Researcher: The target is a bacterial Roadblock/LC7 family protein.

Target sequence: MSLDKGLQKVMSEVPGCIACGYVDMVSGMNLGVKTVESHPAEVIELVAAATAEMFQGQTISMIERLFKKARGVKDDGSHFINEIIFTSGNLIHVMLRGKKHTEHALVVVCPTSTNLGMALSKARLVLESVENSL

Starting minibinder sequence: RNEADIVLQLHLFVIIPDGVRLFIIIKFFKDKQIDIDLTSVDKKGNVTPYDIVLHIDKDGNVKVDSMIIH

Structure prediction before any mutation:
Amino acid sequence: MSLDKGLQKVMSEVPGCIACGYVDMVSGMNLGVKTVESHPAEVIELVAAATAEMFQGQTISMIERLFKKARGVKDDGSHFINEIIFTSGNLIHVMLRGKKHTEHALVVVCPTSTNLGMALSKARLVLESVENSL
Amino acid sequence: RNEADIVLQLHLFVIIPDGVRLFIIIKFFKDKQIDIDLTSVDKKGNVTPYDIVLHIDKDGNVKVDSMIIH
């Protein structure tokens, strides 16, 4: 499934979804974005950079290092945290790292009333289908 | 800690290739303390909770204050 069609599928199938994006975390740039309302390009690019910081920033990396140490596993610098969910105000942010392209992330923003399990399931399927078409 | 001091809370679910599942809650506080509740569940269903405290120092670096494995 193309990126554009995949993002549209997320927007239509996740009830109340207000935005979704596909981010290249290395460049900090959006490869694609869908929103219910237009937004300044600067705001959209800031979200991409924030996504990269969440997956690759010091806090997440420290947790990964500490857990590997606790298990007696050598820290090879690899990332195993691939899904991050947070709430801010009345919104849930669902962020999924790519499996085929680990430098990519799918971001879905929806209301706190959304069925989270359903939103995760839809997002995971779209991410897999989009990655296979890249 | 007082829940009113939380500025951001993250929820993570992780499956490690060896079958261990992780449930992680990260709470960022306005005084730059970071509390992490990490629960690991192995393939047999054994649960191991971790309590980790970090902070962000004046230079912006993340430092480990404590790690308790239950």

Modeller: All structures and binding outcomes here are computer predictions, not measurements.

Researcher: The first step is Val14Met, in the binder's first strand, where valine rests against the target's Phe80 and Ile81. What does it do to predicted affinity?

Modeller: Nothing meaningful, so the starting design remains the running best. Methionine keeps the contact with target Ile81 but loses Phe80. A longer nonpolar side chain seems to offer no advantage here.

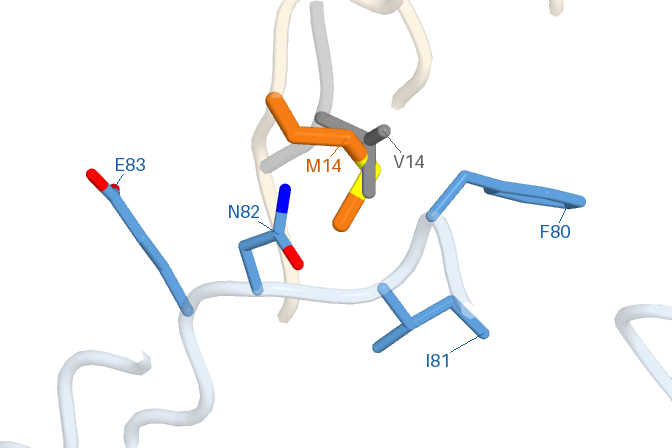
Val14Met beside target Phe80, Ile81, Asn82 and Glu83, with the old side chain gray, the new one orange and target residues blue. Here and below, any dashes link polar atoms that lie close in one sampled model; the description keeps to bonds found in a majority of the models.

Researcher: Phe28, in the binder's second strand, lies against target Thr59. Does Phe28Tyr tend to improve or spoil modelled binding?

Modeller: It seems to do neither, and is not kept. Tyrosine still meets Thr59, and binder Ile52 picks up target Leu66. The added hydroxyl appears tolerable in this design.

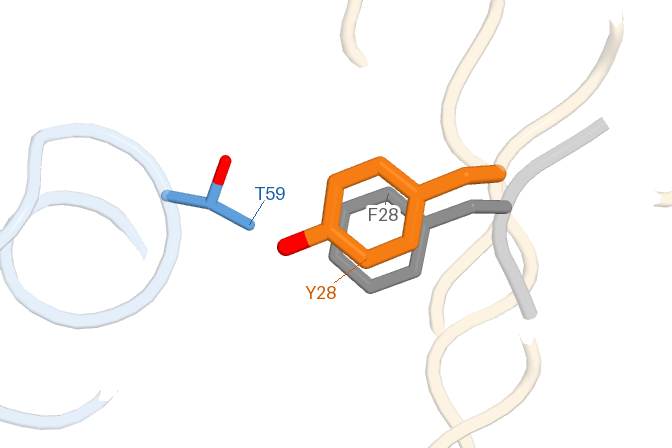
Phe28Tyr beside target Thr59.

Researcher: Ile69, in the binder's fifth strand, just grazes target Ala70. Does Ile69Val weaken or strengthen the predicted association?

Modeller: Neither, so isoleucine stays. Valine has no lasting contact with the target. Binder Ile52 gains target Leu66, while binder Leu10 loses target Ile84. The touch on Ala70 probably contributes little.

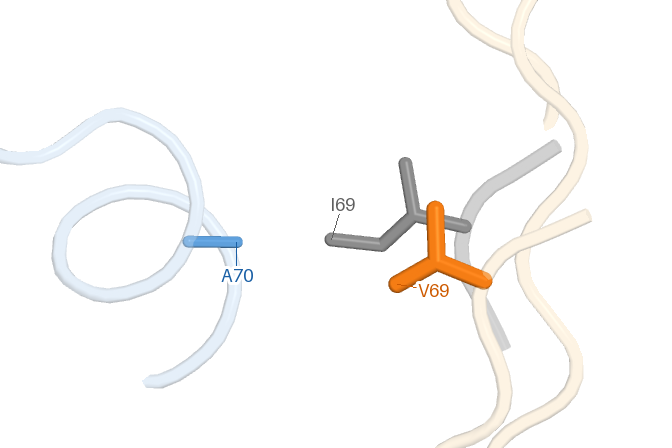
Ile69Val beside target Ala70.

Researcher: Val20, in the binder's second strand, brushes target Arg71. Does Val20Asp improve computed recognition of the target?

Modeller: No, it is essentially unaffected, and the swap is dropped. The new aspartate forms a salt bridge with Arg71, but binder Asp18 loses its own, so one charge pair may simply replace another. Binder Ser40 also leaves target Phe67, and binder Ile52 gains target Leu66.

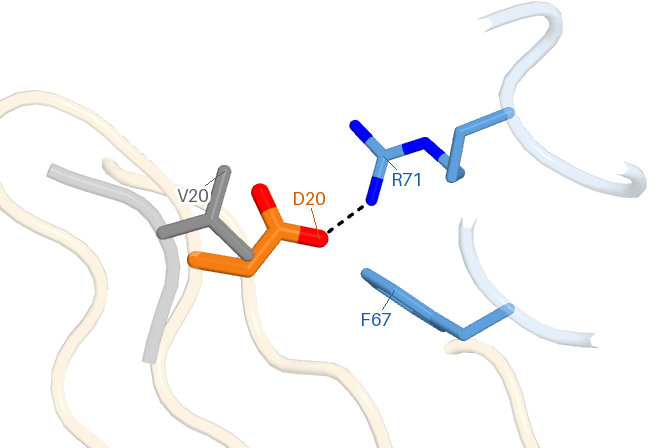
Val20Asp beside target Phe67 and Arg71.

Researcher: Ile15, in the binder's first strand, has no consistent contact with the target. Estimate whether Ile15Glu improves, impairs or maintains binding.

Modeller: It is predicted to maintain it, and the running best is unchanged. Glutamate finds no partner either, which may be why the charge matters little. Elsewhere, binder Ile52 reaches target Leu66 and binder Leu10 slips off target Ile84.

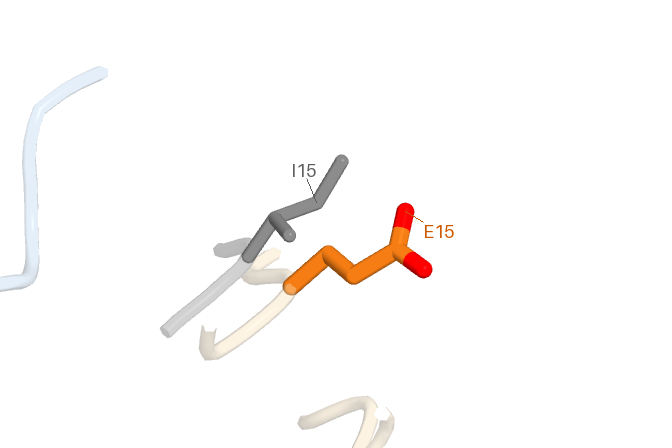
Ile15Glu, with no target residue near enough to draw.

Researcher: His11, in the same strand, makes a backbone-to-backbone hydrogen bond with target Ile85. What does His11Lys do to affinity?

Modeller: Predicted affinity holds steady, and histidine stays. Lysine makes the same bond, which uses main-chain atoms and so probably depends little on the side chain.

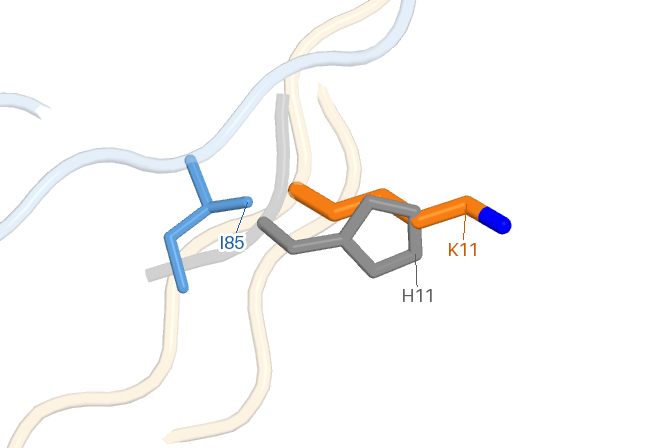
His11Lys beside target Ile85.

Researcher: Back at binder Val14, which sits against target Phe80 and Ile81, does Val14Gly tend to improve or spoil binding?

Modeller: It improves predicted binding greatly, and this becomes the running best. Glycine only skims target Phe80, Ile81 and Asn82. However, neighbouring binder Phe13 now hydrogen-bonds through its backbone to the backbones of target Asn82 and Glu83, and also rests against Glu83. Removing the side chain probably lets the binder's strand come close enough to pair with the target's. Valine and methionine may both hold it away.

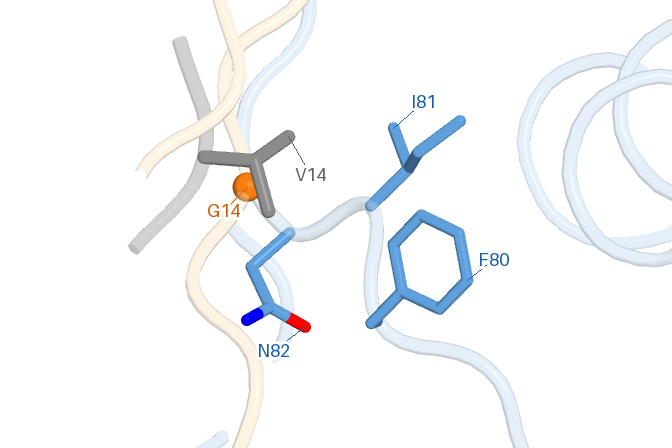
Val14Gly beside target Phe80, Ile81 and Asn82.

Researcher: With Gly14 carried forward, the next swap is Phe13Arg, at the binder residue that pairs with target Asn82 and Glu83. Does it weaken or strengthen the association?

Modeller: It weakens the predicted association severely, so phenylalanine stays. The variant cannot be placed reliably on the target, leaving no contacts to explain the result. The aromatic ring may help seat the strand, but that is conjecture.

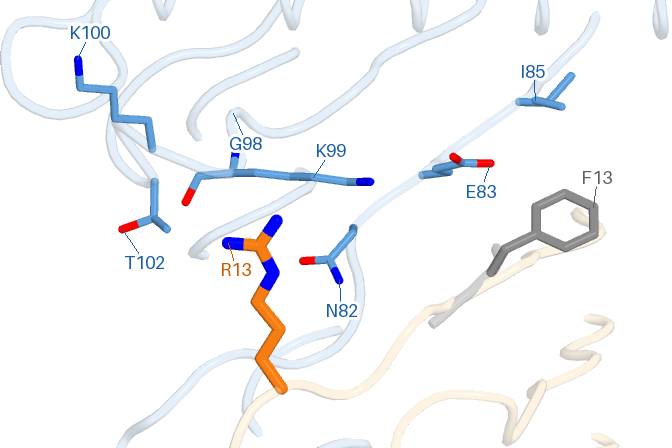
Phe13Arg laid onto the earlier design's pose, with nearby target residues including Asn82, Glu83 and Ile85.

Researcher: Binder Phe28 still touches target Thr59. Does Phe28Tyr improve recognition now that Gly14 is present?

Modeller: No, modelled recognition becomes far worse, and the swap is dropped. Tyrosine has no stable hold on the target. Binder Ile15 loses a backbone hydrogen bond with target Phe80 and binder Ile24 loses target Ile81, although binder Ile16 gains target Phe67. The same swap is neutral in the starting design, so the more closely paired interface may leave less freedom to accommodate a hydroxyl.

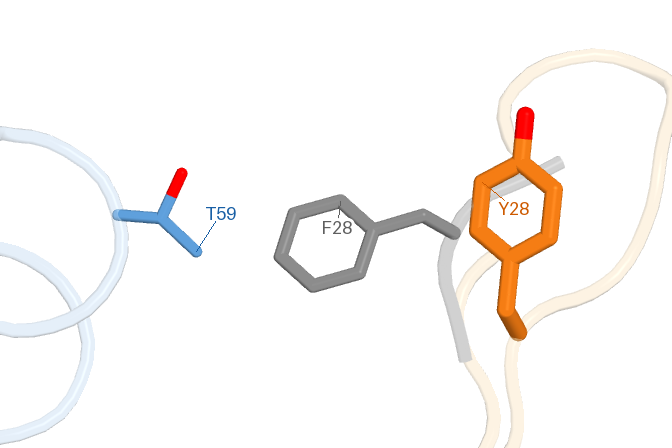
Phe28Tyr beside target Thr59.

Researcher: Asp18, in a binder loop, forms a salt bridge with target Arg71. Would you expect Asp18Glu to improve, impair or maintain binding?

Modeller: It is expected to impair it badly, so aspartate stays. Glutamate carries the same charge, yet loses the bridge and settles on no other target residue. Its extra methylene probably puts the carboxylate out of position.

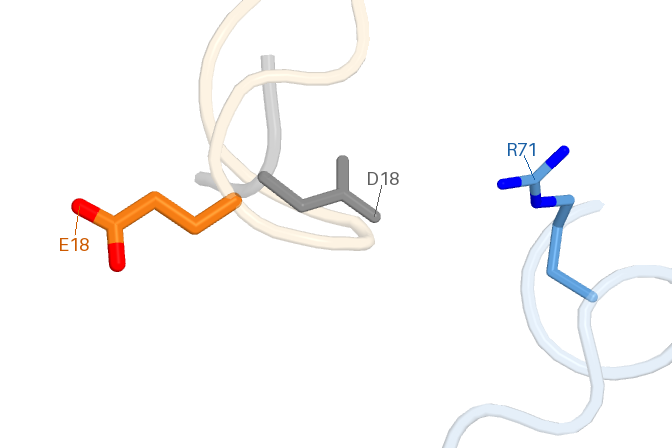
Asp18Glu beside target Arg71.

Researcher: Ile16, in the binder's first strand, leans on target Arg71 and Phe80. What does Ile16Thr do to affinity?

Modeller: It raises predicted affinity, and the running best now carries both Gly14 and Thr16. Threonine keeps the contact with Phe80 and gives up Arg71. It retains the branched shape that suits a strand, and being smaller and more polar, it may sit more comfortably near the charged arginine.

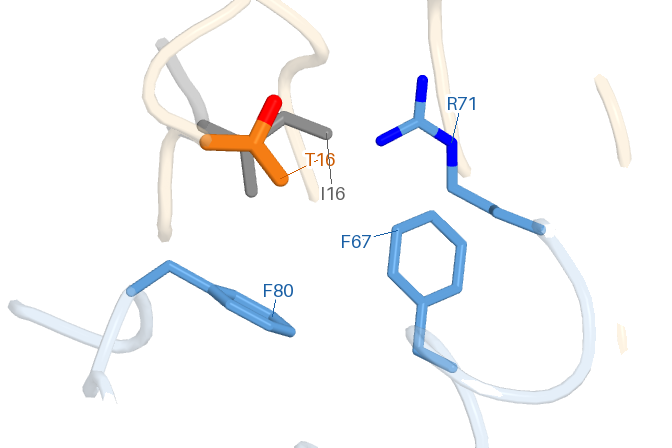
Ile16Thr beside target Phe67, Arg71 and Phe80.

Researcher: Ile36, in the binder's third strand, meets Ile63 on a target helix. Does Ile36Arg tend to improve or spoil binding?

Modeller: It spoils computed binding by a wide margin and is not kept. Arginine makes no persistent target contact. Binder Leu10 loses target Ile84, and binder Leu12 and Ile24 lose target Ile81. Binder Gln9 gains backbone pairing with target Thr87, while binder Thr16 and Val20 reach target Phe67 and Arg71 respectively. A long, charged side chain probably fits this nonpolar patch poorly and shifts the binder.

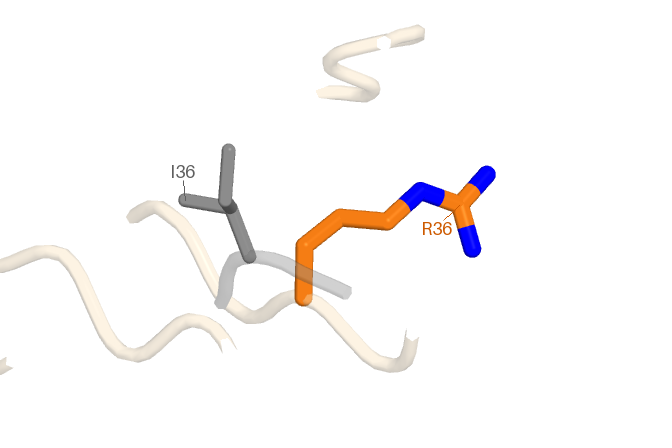
Ile36Arg, with the old binder laid onto the new pose and no target residue near enough to draw.

Researcher: Returning to binder Ile69 and its light touch on target Ala70, does Ile69Tyr weaken or strengthen the association?

Modeller: It weakens it in the prediction, so isoleucine stays. Tyrosine does not engage the target steadily, but neither does valine, which is neutral in the starting design. The contacts do not explain the difference.

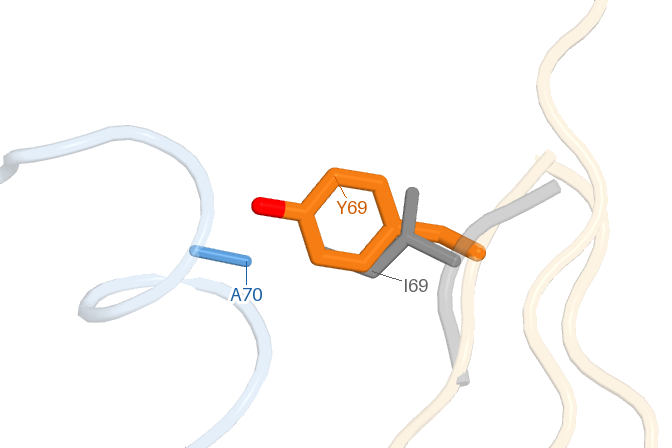
Ile69Tyr beside target Ala70.

Researcher: Gly60, in the binder's fifth strand, hydrogen-bonds through its backbone to target Gln58. Does Gly60His confer better recognition?

Modeller: No, predicted recognition is about the same, and the running best stands. Histidine preserves the backbone bond and adds no contact, which suggests there is room for a side chain but little for it to meet.

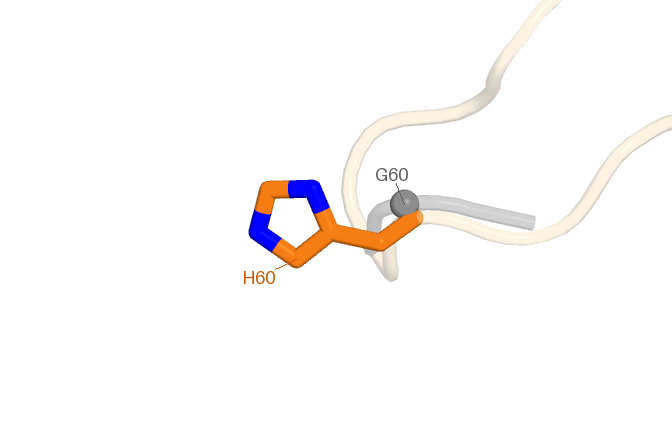
Gly60His, with no target residue near enough to draw.

Researcher: At that same binder glycine, bonded to target Gln58, estimate whether Gly60Asn improves, impairs or maintains binding.

Modeller: It likely maintains modelled binding, and glycine stays. The bond to Gln58 survives again, consistent with this position contributing through its main chain.

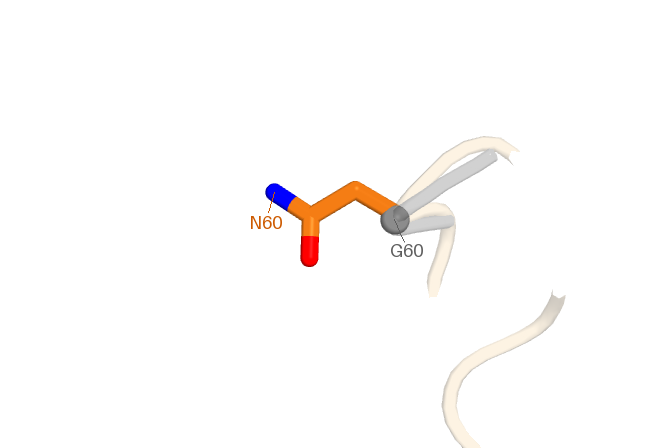
Gly60Asn, with no target residue close enough to show.

Researcher: Asp18Tyr replaces the binder's salt-bridge partner for target Arg71. What does that do to affinity?

Modeller: It lowers predicted affinity and is not carried forward. Tyrosine is uncharged and finds no steady partner on the target. As with glutamate, the lost bridge is the likely cost, though the contacts do not show why glutamate's penalty is larger.

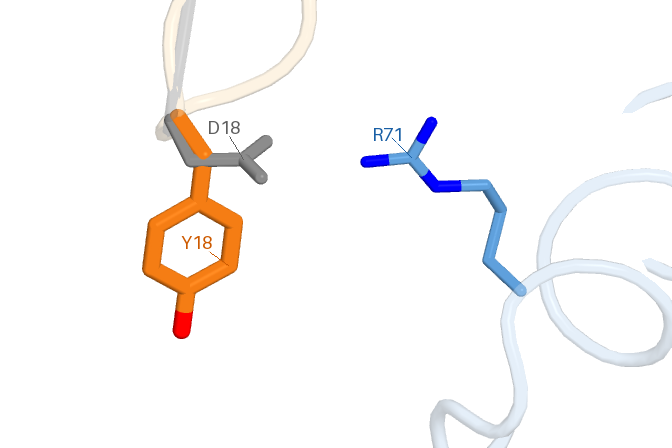
Asp18Tyr beside target Arg71.

Researcher: Leu38, in the binder's third strand, presses against target Phe67. Does Leu38Tyr tend to improve or spoil binding?

Modeller: It spoils predicted binding sharply, so leucine stays. Tyrosine touches both target Ile63 and Phe67, binder Thr16 gains Phe67, and binder Ile52 gains target Leu66. However, binder Ser40 and Tyr50 both lose Phe67. The larger ring probably disturbs the fit around that residue in a way the added contacts cannot repay.

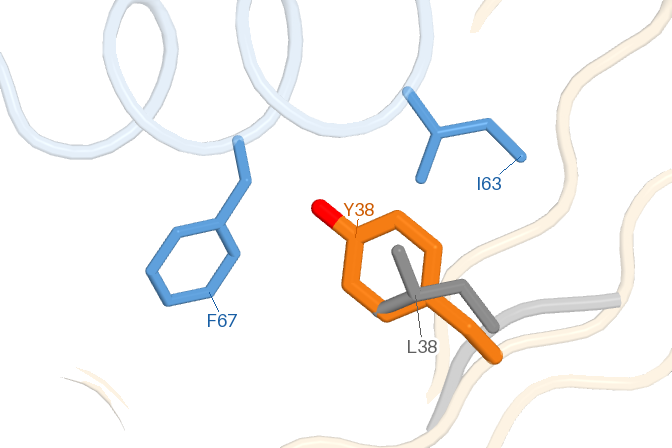
Leu38Tyr beside target Ile63 and Phe67.

Researcher: Which design comes out best overall?

Modeller: The one carrying Val14Gly and Ile16Thr. It is predicted to bind far better than the start, and its interface is modelled with confidence.

Final sequence: RNEADIVLQLHLFGITPDGVRLFIIIKFFKDKQIDIDLTSVDKKGNVTPYDIVLHIDKDGNVKVDSMIIH

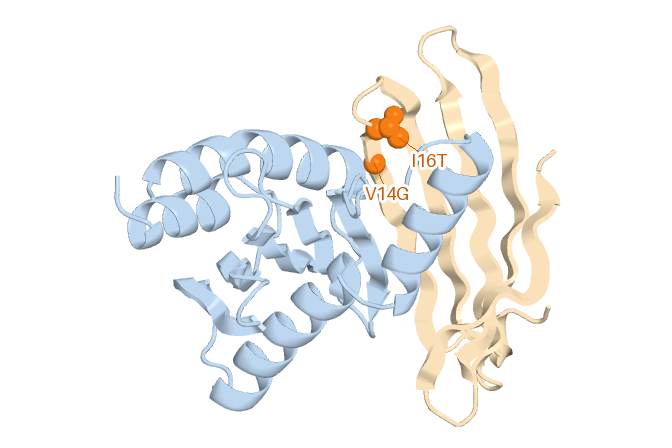
The whole final complex, with the target pale blue, the binder pale orange and the changes Val14Gly and Ile16Thr as orange spheres.

Researcher: What does this target want from a binder?

Modeller: The predictions favor a strand that pairs closely with the target's backbone: binder His11 with target Ile85, binder Phe13 with target Asn82 and Glu83, and binder Ile15 with target Phe80. Along that binder strand they prefer phenylalanine to arginine at 13, glycine to larger residues at 14, and threonine to isoleucine at 16.

Beside the pairing, the favored design presents a largely nonpolar face. Binder Leu8, Leu10, Leu12 and Ile24 cover target Phe86, Ile84 and Ile81. On the target's helix, Thr59 meets binder Phe28, Ile63 meets binder Ile36, and Phe67 is surrounded by binder residues including Leu22, Leu38 and Tyr50. Binder Val62, Val64 and Met67 cover target Met62 and Leu66, though no swap tests them. Target Arg71 is best served by a well-placed negative charge, here binder Asp18.

In the closely paired design, the predictions disfavor arginine at binder positions 13 and 36, tyrosine at 18, 28, 38 and 69, and even the conservative glutamate at 18. The swaps at 11, 15 and 60, where the binder holds the target through its backbone, make little predicted difference.